# Designing a minibinder against CheW

The surface this binder covers on the chemotaxis protein CheW, from Fervidibacillus, combines strands, loops and a little helix, with hydrophobic side chains lying among charged ones. The 92-residue binder meets it with its first and third helices.

Target sequence: MEKYAEQSDRLIDDKIIEFVLGEESFGIPVSNVREIIRPSNITPVPRSHPFIEGITEIRGEVLPVIHLAKALSVKHHPSEEERFIIGEFGDQRVSFHVDAVRQIVASENREQPDDLYGGKEAYVNEVMKTENTMILLLDYEKLLEEIRN

Starting binder: MVEEYKQLLQDLLDEMIRKFEEKYGSGPDVQRAISDFVKEHQKIVEENFGDDDDLDDDELQERYLRAYVRLSRKFDDLVREFEREQRRRRRQ

Co-folded model of the target and the binder:
């Protein structure tokens, strides 16, 4: 329970970036985000994991682009608001292709998810309720481990 | 709207400084590190909000998010580097 809520080496409280896939809100800790950019070219990689959309190059570094909507079995809503969230987890850097980025929110009201989330329960660690929405917090380590193997 | 985002980034800086002083005290090394970081903060704010262009709300929000993320990373780097320098000095 305390793995992602407690960043023991940080002096300031870690906040959550809210992003959207379809009609669902998700969260990623700011400490795991390098930057947020407009989508760039994606080069498909034959025989890659189904959750990998392809690769992209960011300032000389080649990163996998994660088809997060597919991994979570949610619908993708194409728009001009699409972004890449460049994530960093230990030594691993990846790009998450998302439908929009909303805001930065304080981490509060964290609860265990109900058992009845469609395909999403495989990777949802917690649910965070705000005044206006419910933000699903993902187990990024589990997701990235799946893709690596 | 620009002024509100600048205030939010200033609030973040104030919290970072407070936490840094709370952990490491207020000696000359700490004040030098804080002074250098304040300059980094000023640069990031100017890079994202220094223009007099008329930006729509979506562009302002995106610049705020980018500035926030960059400041957060720079602060974590500051903490790591400060700890490493403190260890090096204790070996003298």
């Amino acid at each position: 329970m305390e793995k992602y809520a407690e960043q023991s080496d940080r002096l300031i409280d870690d906040k959550i970036i809210e992003f959207v896939l379809g009609e669902e809100s998700f969260g990623i800790p700011v400490s795991n985000v390098r930057e947020i950019i407009r989508p760039s070219n994606i080069t498909p990689v034959p025989r890659s994991h189904p959750f990998i959309e392809g690769i992209t190059e960011i300032r000389g570094e080649v990163l996998p682009v994660i088809h997060l909507a597919k991994a979570l079995s949610v619908k993708h809503h194409p728009s001009e608001e699409e972004r890449f969230i460049i994530g960093e987890f230990g030594d691993q850097r990846v790009s998450f292709h998302v439908d929009a980025v909303r805001q930065i929110v304080a981490s509060e009201n964290r609860e265990q998810p109900d058992d009845l989330y469609g395909g999403k329960e495989a990777y949802v660690n917690e649910v965070m309720k705000t005044e206006n929405t419910m933000i699903l917090l993902l187990d990024y380590e589990k997701l990235l481990e799946e893709i690596r193997n | 709207m620009v002024e509100e985002y600048k205030q939010l980034l200033q609030d973040l800086l104030d919290e970072m400084i407070r936490k840094f002083e709370e952990k490491y005290g207020s000696g000359p090394d700490v004040q030098r590190a804080i002074s250098d970081f304040v300059k980094e903060h000023q640069k990031i704010v100017e890079e994202n909000f220094g223009d007099d262009d008329d930006l729509d709300d979506d562009e302002l929000q995106e610049r705020y998010l980018r500035a926030y993320v960059r400041l957060s990373r720079k602060f974590d780097d500051l903490v790591r580097e400060f700890e490493r320098e403190q260890r090096r000095r204790r070996r003298q």

Binding was never measured, and every structure and outcome here is a computer prediction. Each variant alters the running best, initially the starting binder, and is compared with it.

## R73H and F75M

Q: What do R73H and F75M, both in the binder's third helix, do?

A: The pair is predicted to diminish binding. Met75 keeps phenylalanine's contacts with target Leu11 and Ile12. His73 reaches target Ser31 and the Val33 backbone, but gives up arginine's contact with Arg34 and salt bridge to Glu88, a plausible cost.

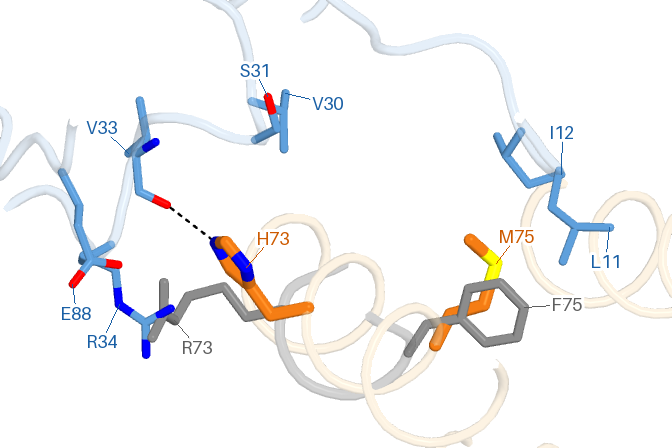
R73H and F75M near target Leu11, Ile12, Arg34 and Glu88, with old side chains gray, new ones orange and target residues blue. Each close-up shows one of several predicted models, with close polar atoms joined by dashes; the text goes by what most predictions agree on, which may be fewer bonds.

## K19N and V69S

Q: How does the binder fare with K19N and V69S?

A: Together they are predicted to be very harmful. Lys19, in helix 1, lay against target Leu11 and Ile12, and Val69 against target Val33 and Arg34. Both replacements offer less nonpolar surface, but the variant cannot be placed reliably, so its contacts are unknown.

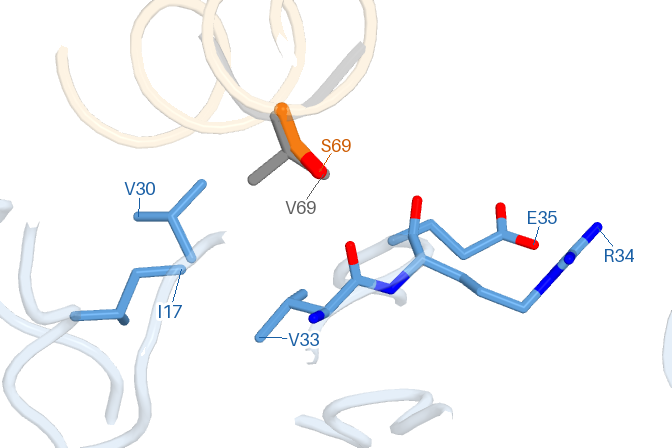
V69S, laid onto the earlier design's pose, near target Val33 and Arg34.

## L12A and F75D

Q: What follows from L12A in helix 1 and F75D in helix 3?

A: These changes are predicted to be harmful. Binder Leu12 only grazed target Ile12, whereas Phe75 covered Leu11 and Ile12. Neither replacement holds a contact, and a charged aspartate probably suits that hydrophobic pair poorly.

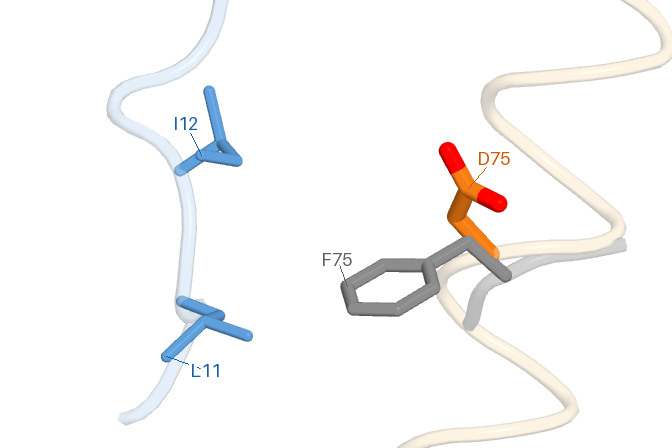
F75D beside target Leu11 and Ile12.

## E62K and R73M

Q: What is the effect of E62K with R73M?

A: The combination is predicted to diminish binding sharply. Lys62 replaces a salt bridge to target Arg83 with a glancing contact between like charges. Met73 still touches target Arg34 but cannot pair with Glu88, and binder Arg80 now approaches the similarly charged Arg34. Poorer charge matching is the likely cause.

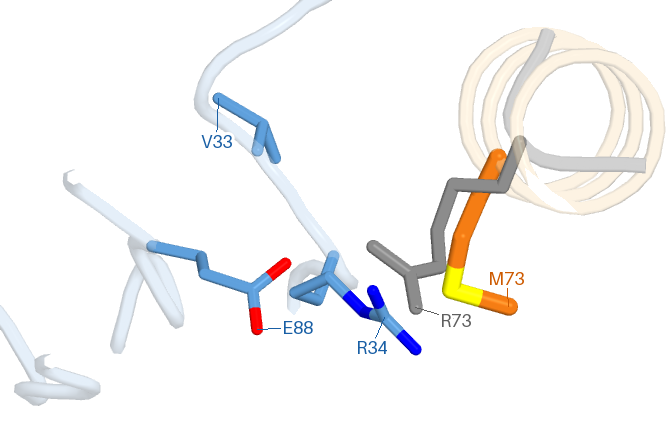
R73M with target Val33, Arg34 and Glu88.

## F20L and Q61Y

Q: How do F20L in helix 1 and Q61Y in helix 3 affect the interface?

A: They are predicted to be strongly harmful. Tyr61 keeps glutamine's hydrogen bond to the target Arg102 backbone and also leans on that residue, while binder Leu20 and Met16 settle against target Leu11. However, binder Lys23 and Phe75 lose Leu11, and Leu65 loses target Gln103. The local gains may come at the expense of the wider fit.

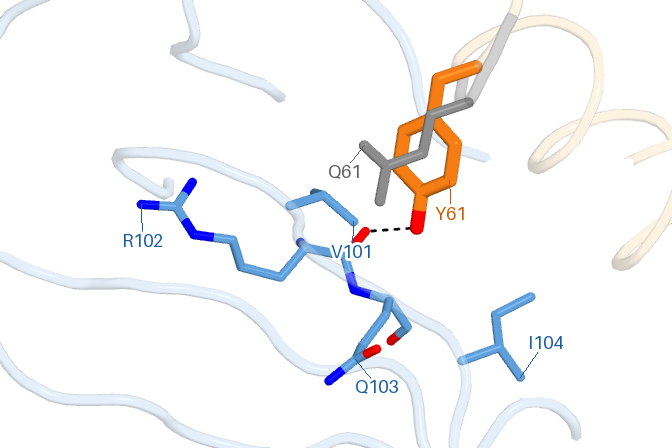
Q61Y beside target Val101, Arg102, Gln103 and Ile104.

## F20L and V69R

Q: What happens when F20L accompanies V69R?

A: A steep drop in binding is predicted, and no dependable binding arrangement emerges. Binder Phe20 only brushed target Leu11, while Val69 sat against target Val33 and Arg34. A long, positive arginine might crowd that spot or repel Arg34, though F20L may contribute too.

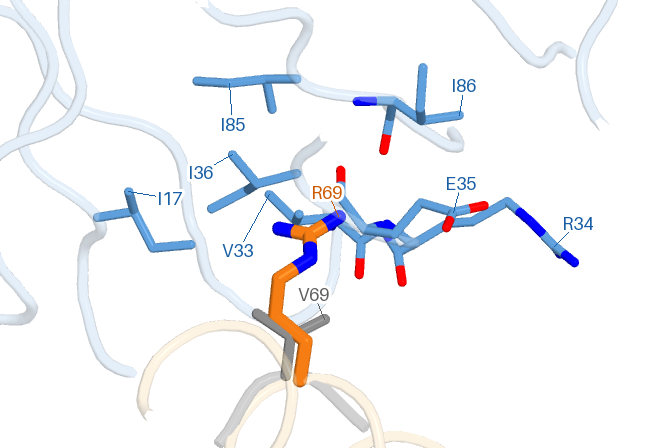
V69R, laid onto the earlier design's pose, near target Val33, Arg34 and Glu35.

## S72D and D76N

Q: What comes of S72D and D76N, a helical turn apart?

A: The pair is predicted to boost binding. Previously, binder Ser72 hydrogen-bonded to target Arg10 and Asp76 supplied the salt bridge. Now Asp72 makes the bridge and also touches target Val30, while Asn76 rests against Arg10. Position 72 seems the better place for the acid. This variant becomes the running best.

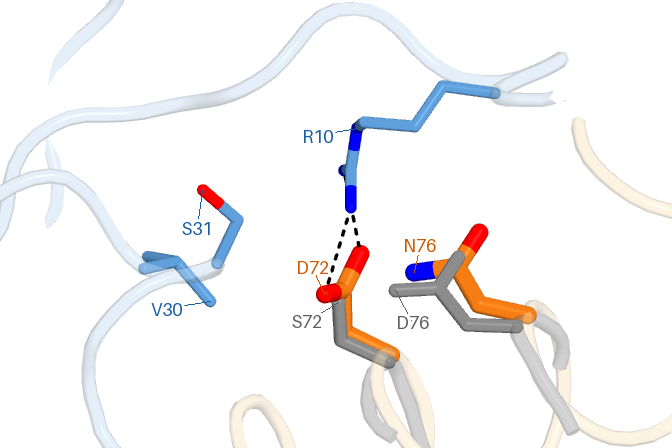
S72D and D76N with target Arg10, Val30 and Ser31.

## Y68E and D72H

Q: How does the running best respond to Y68E and D72H?

A: These changes are predicted to diminish binding greatly. Glu68 gains a salt bridge to target Lys15 and retains Ile104, but loses tyrosine's contact with Val30. His72 keeps Val30 but drops the bridge to Arg10, and binder Glu62 lies less closely against target Arg83. The new charge pair apparently cannot offset these losses.

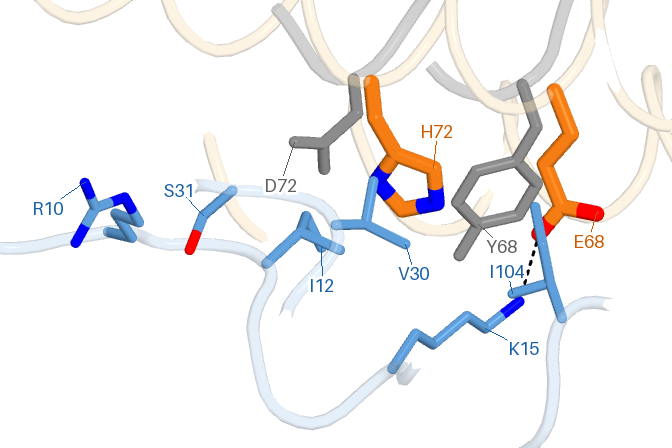
Y68E and D72H among target Arg10, Lys15, Val30 and Ile104.

## Y68L and R73Q

Q: Where do Y68L and R73Q lead?

A: They are predicted to be very harmful, leaving the binder's placement uncertain. Tyr68 covered target Val30 and Ile104, while Arg73 touched Arg34, hydrogen-bonded to the Val33 backbone and paired with Glu88. Leucine's shorter reach, glutamine's lack of charge, or both could be responsible.

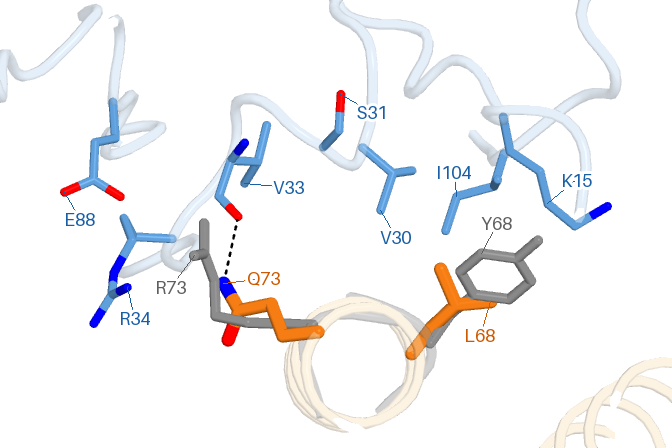
R73Q and Y68L with target Val30, Val33, Arg34, Glu88 and Ile104.

## R32K and L65I

Q: What do R32K in helix 2 and L65I in helix 3 bring?

A: The pair is predicted to be helpful. Binder position 32 has no lasting target contact with either side chain. Ile65 keeps leucine's contacts with target Val101, Gln103 and Ile104 and adds Ile17, while binder Gln61 now rests on Gln103. Isoleucine's branching may fit these strands better, although its effect is not isolated. Both changes join the running best.

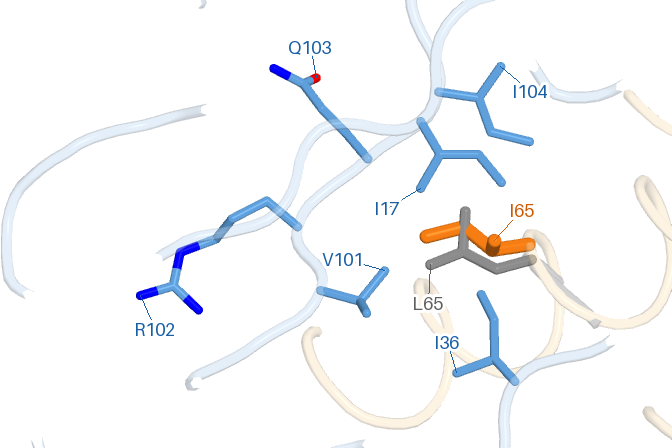
L65I among target Ile17, Val101, Gln103 and Ile104.

## Y68H and N76D

Q: What results from Y68H with N76D?

A: Binding is predicted to diminish substantially. Asp76 restores a salt bridge to target Arg10, which Asn76 only skims in the running best. His68 retains tyrosine's contacts with target Lys15 and Ile104 but loses Val30, suggesting that the larger ring matters more than the added bridge.

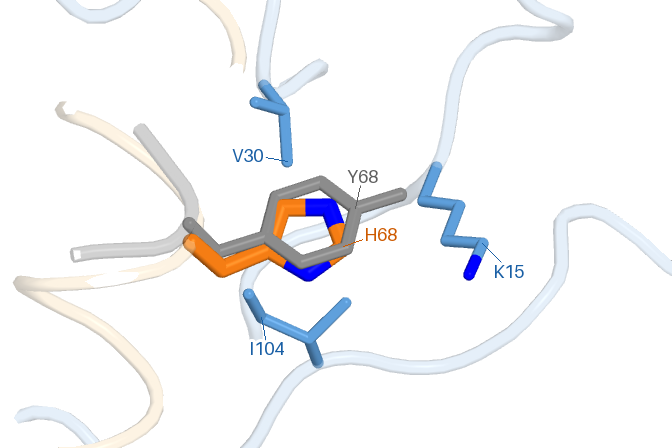
Y68H with target Lys15, Val30 and Ile104.

## Y64F and Y68Q

Q: What is the outcome of Y64F and Y68Q, both in helix 3?

A: The changes are predicted to be highly harmful. Phe64 loses tyrosine's faint contact with target Ile104. Gln68 keeps Ile104 but leaves Lys15 and Val30. The evidence increasingly points to binder Tyr68, though each replacement there comes with another change.

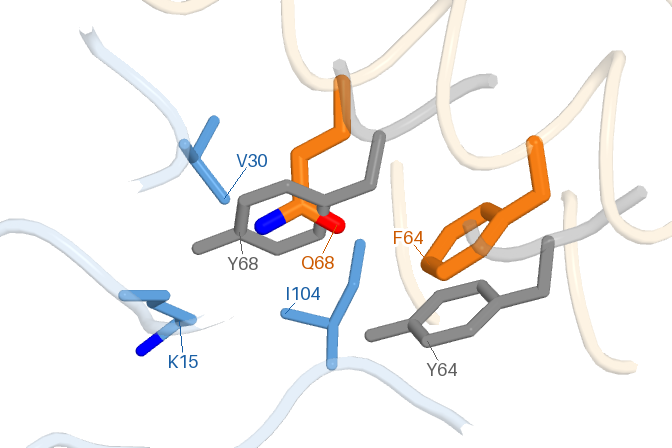
Y68Q and Y64F near target Lys15, Val30 and Ile104.

## I65L and D72S

Q: What happens when I65L and D72S restore the starting residues?

A: The double reversal is predicted to diminish binding markedly. Leu65 loses target Ile17, and binder Gln61 slips off Gln103. Ser72 only brushes target Val30 and, with Asn76 still present, neither position offers Arg10 an acid. Both losses probably matter.

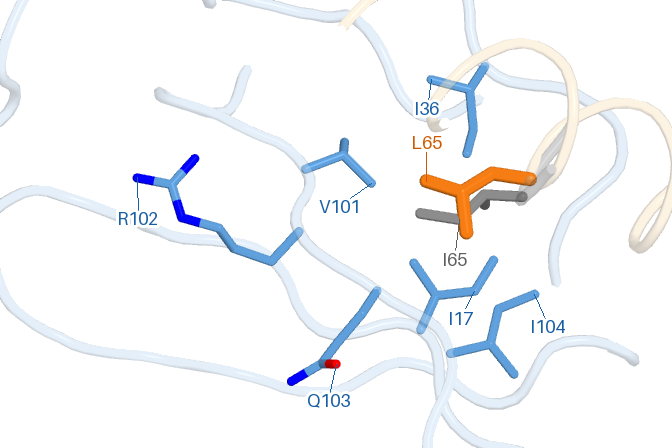
I65L beside target Ile17, Val101, Gln103 and Ile104.

## E62A and R80F

Q: How do E62A and R80F, both in helix 3, play out?

A: They are predicted to be harmful. Ala62 gives up the salt bridge to target Arg83, only grazing it and Val101, while neither residue at binder position 80 holds a contact. Binder Glu59 now pairs with target Arg38 and Arg83, and Asp58 touches Glu81, but Gln61 loses Gln103. The substitute bridges seem not to compensate fully.

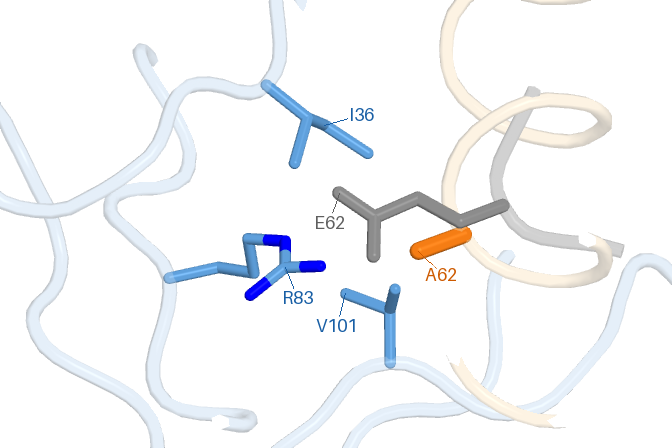
E62A with target Ile36, Arg83 and Val101.

## K23R and K39R

Q: What do K23R in helix 1 and K39R in helix 2 do?

A: The swaps are predicted to be harmless, leaving binding about the same. Arg23 lies against target Leu11 as lysine did, probably through its similar hydrocarbon stem, and binder position 39 still makes no lasting contact. Neither change is carried forward.

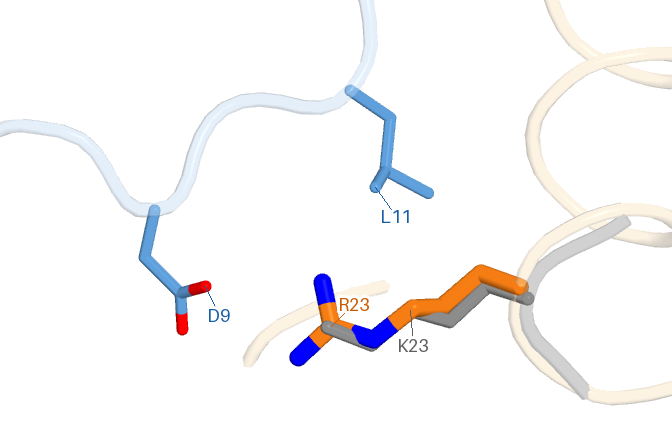
K23R near target Asp9 and Leu11.

## The resulting design

The overall best carries R32K, L65I, S72D and D76N. It is predicted to bind far better than the starting binder, and its interface is modelled with confidence.

Final binder: MVEEYKQLLQDLLDEMIRKFEEKYGSGPDVQKAISDFVKEHQKIVEENFGDDDDLDDDELQERYIRAYVRLDRKFNDLVREFEREQRRRRRQ

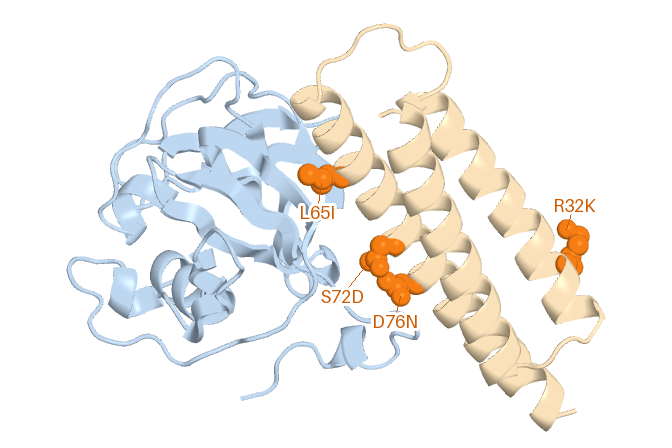
The whole final complex, with the target pale blue, the binder pale orange and side chains that differ from the start as orange spheres.

## What this target wants

The changes come in pairs, so preferences at single positions are inferences. Along binder helix 3, the predictions favor a hydrophobic core: isoleucine at 65 against target Ile17, Val101, Gln103 and Ile104; tyrosine at 68 across Lys15, Val30 and Ile104; and compact valine at 69 against Val33. Binder Phe75 and Val79, together with helix 1, cover target Leu11 and Ile12, where either lysine or arginine serves at binder position 23.

Around this core they favor matched charges: binder Glu62 with target Arg83, Asp72 with Arg10, and Arg73 with Glu88, alongside neutral Gln61 and Asn76.

They disfavor removing those charges, shrinking Tyr68, putting serine or arginine at 69, and placing an acid at 75. A new salt bridge is not expected to rescue a design that gives up established contacts.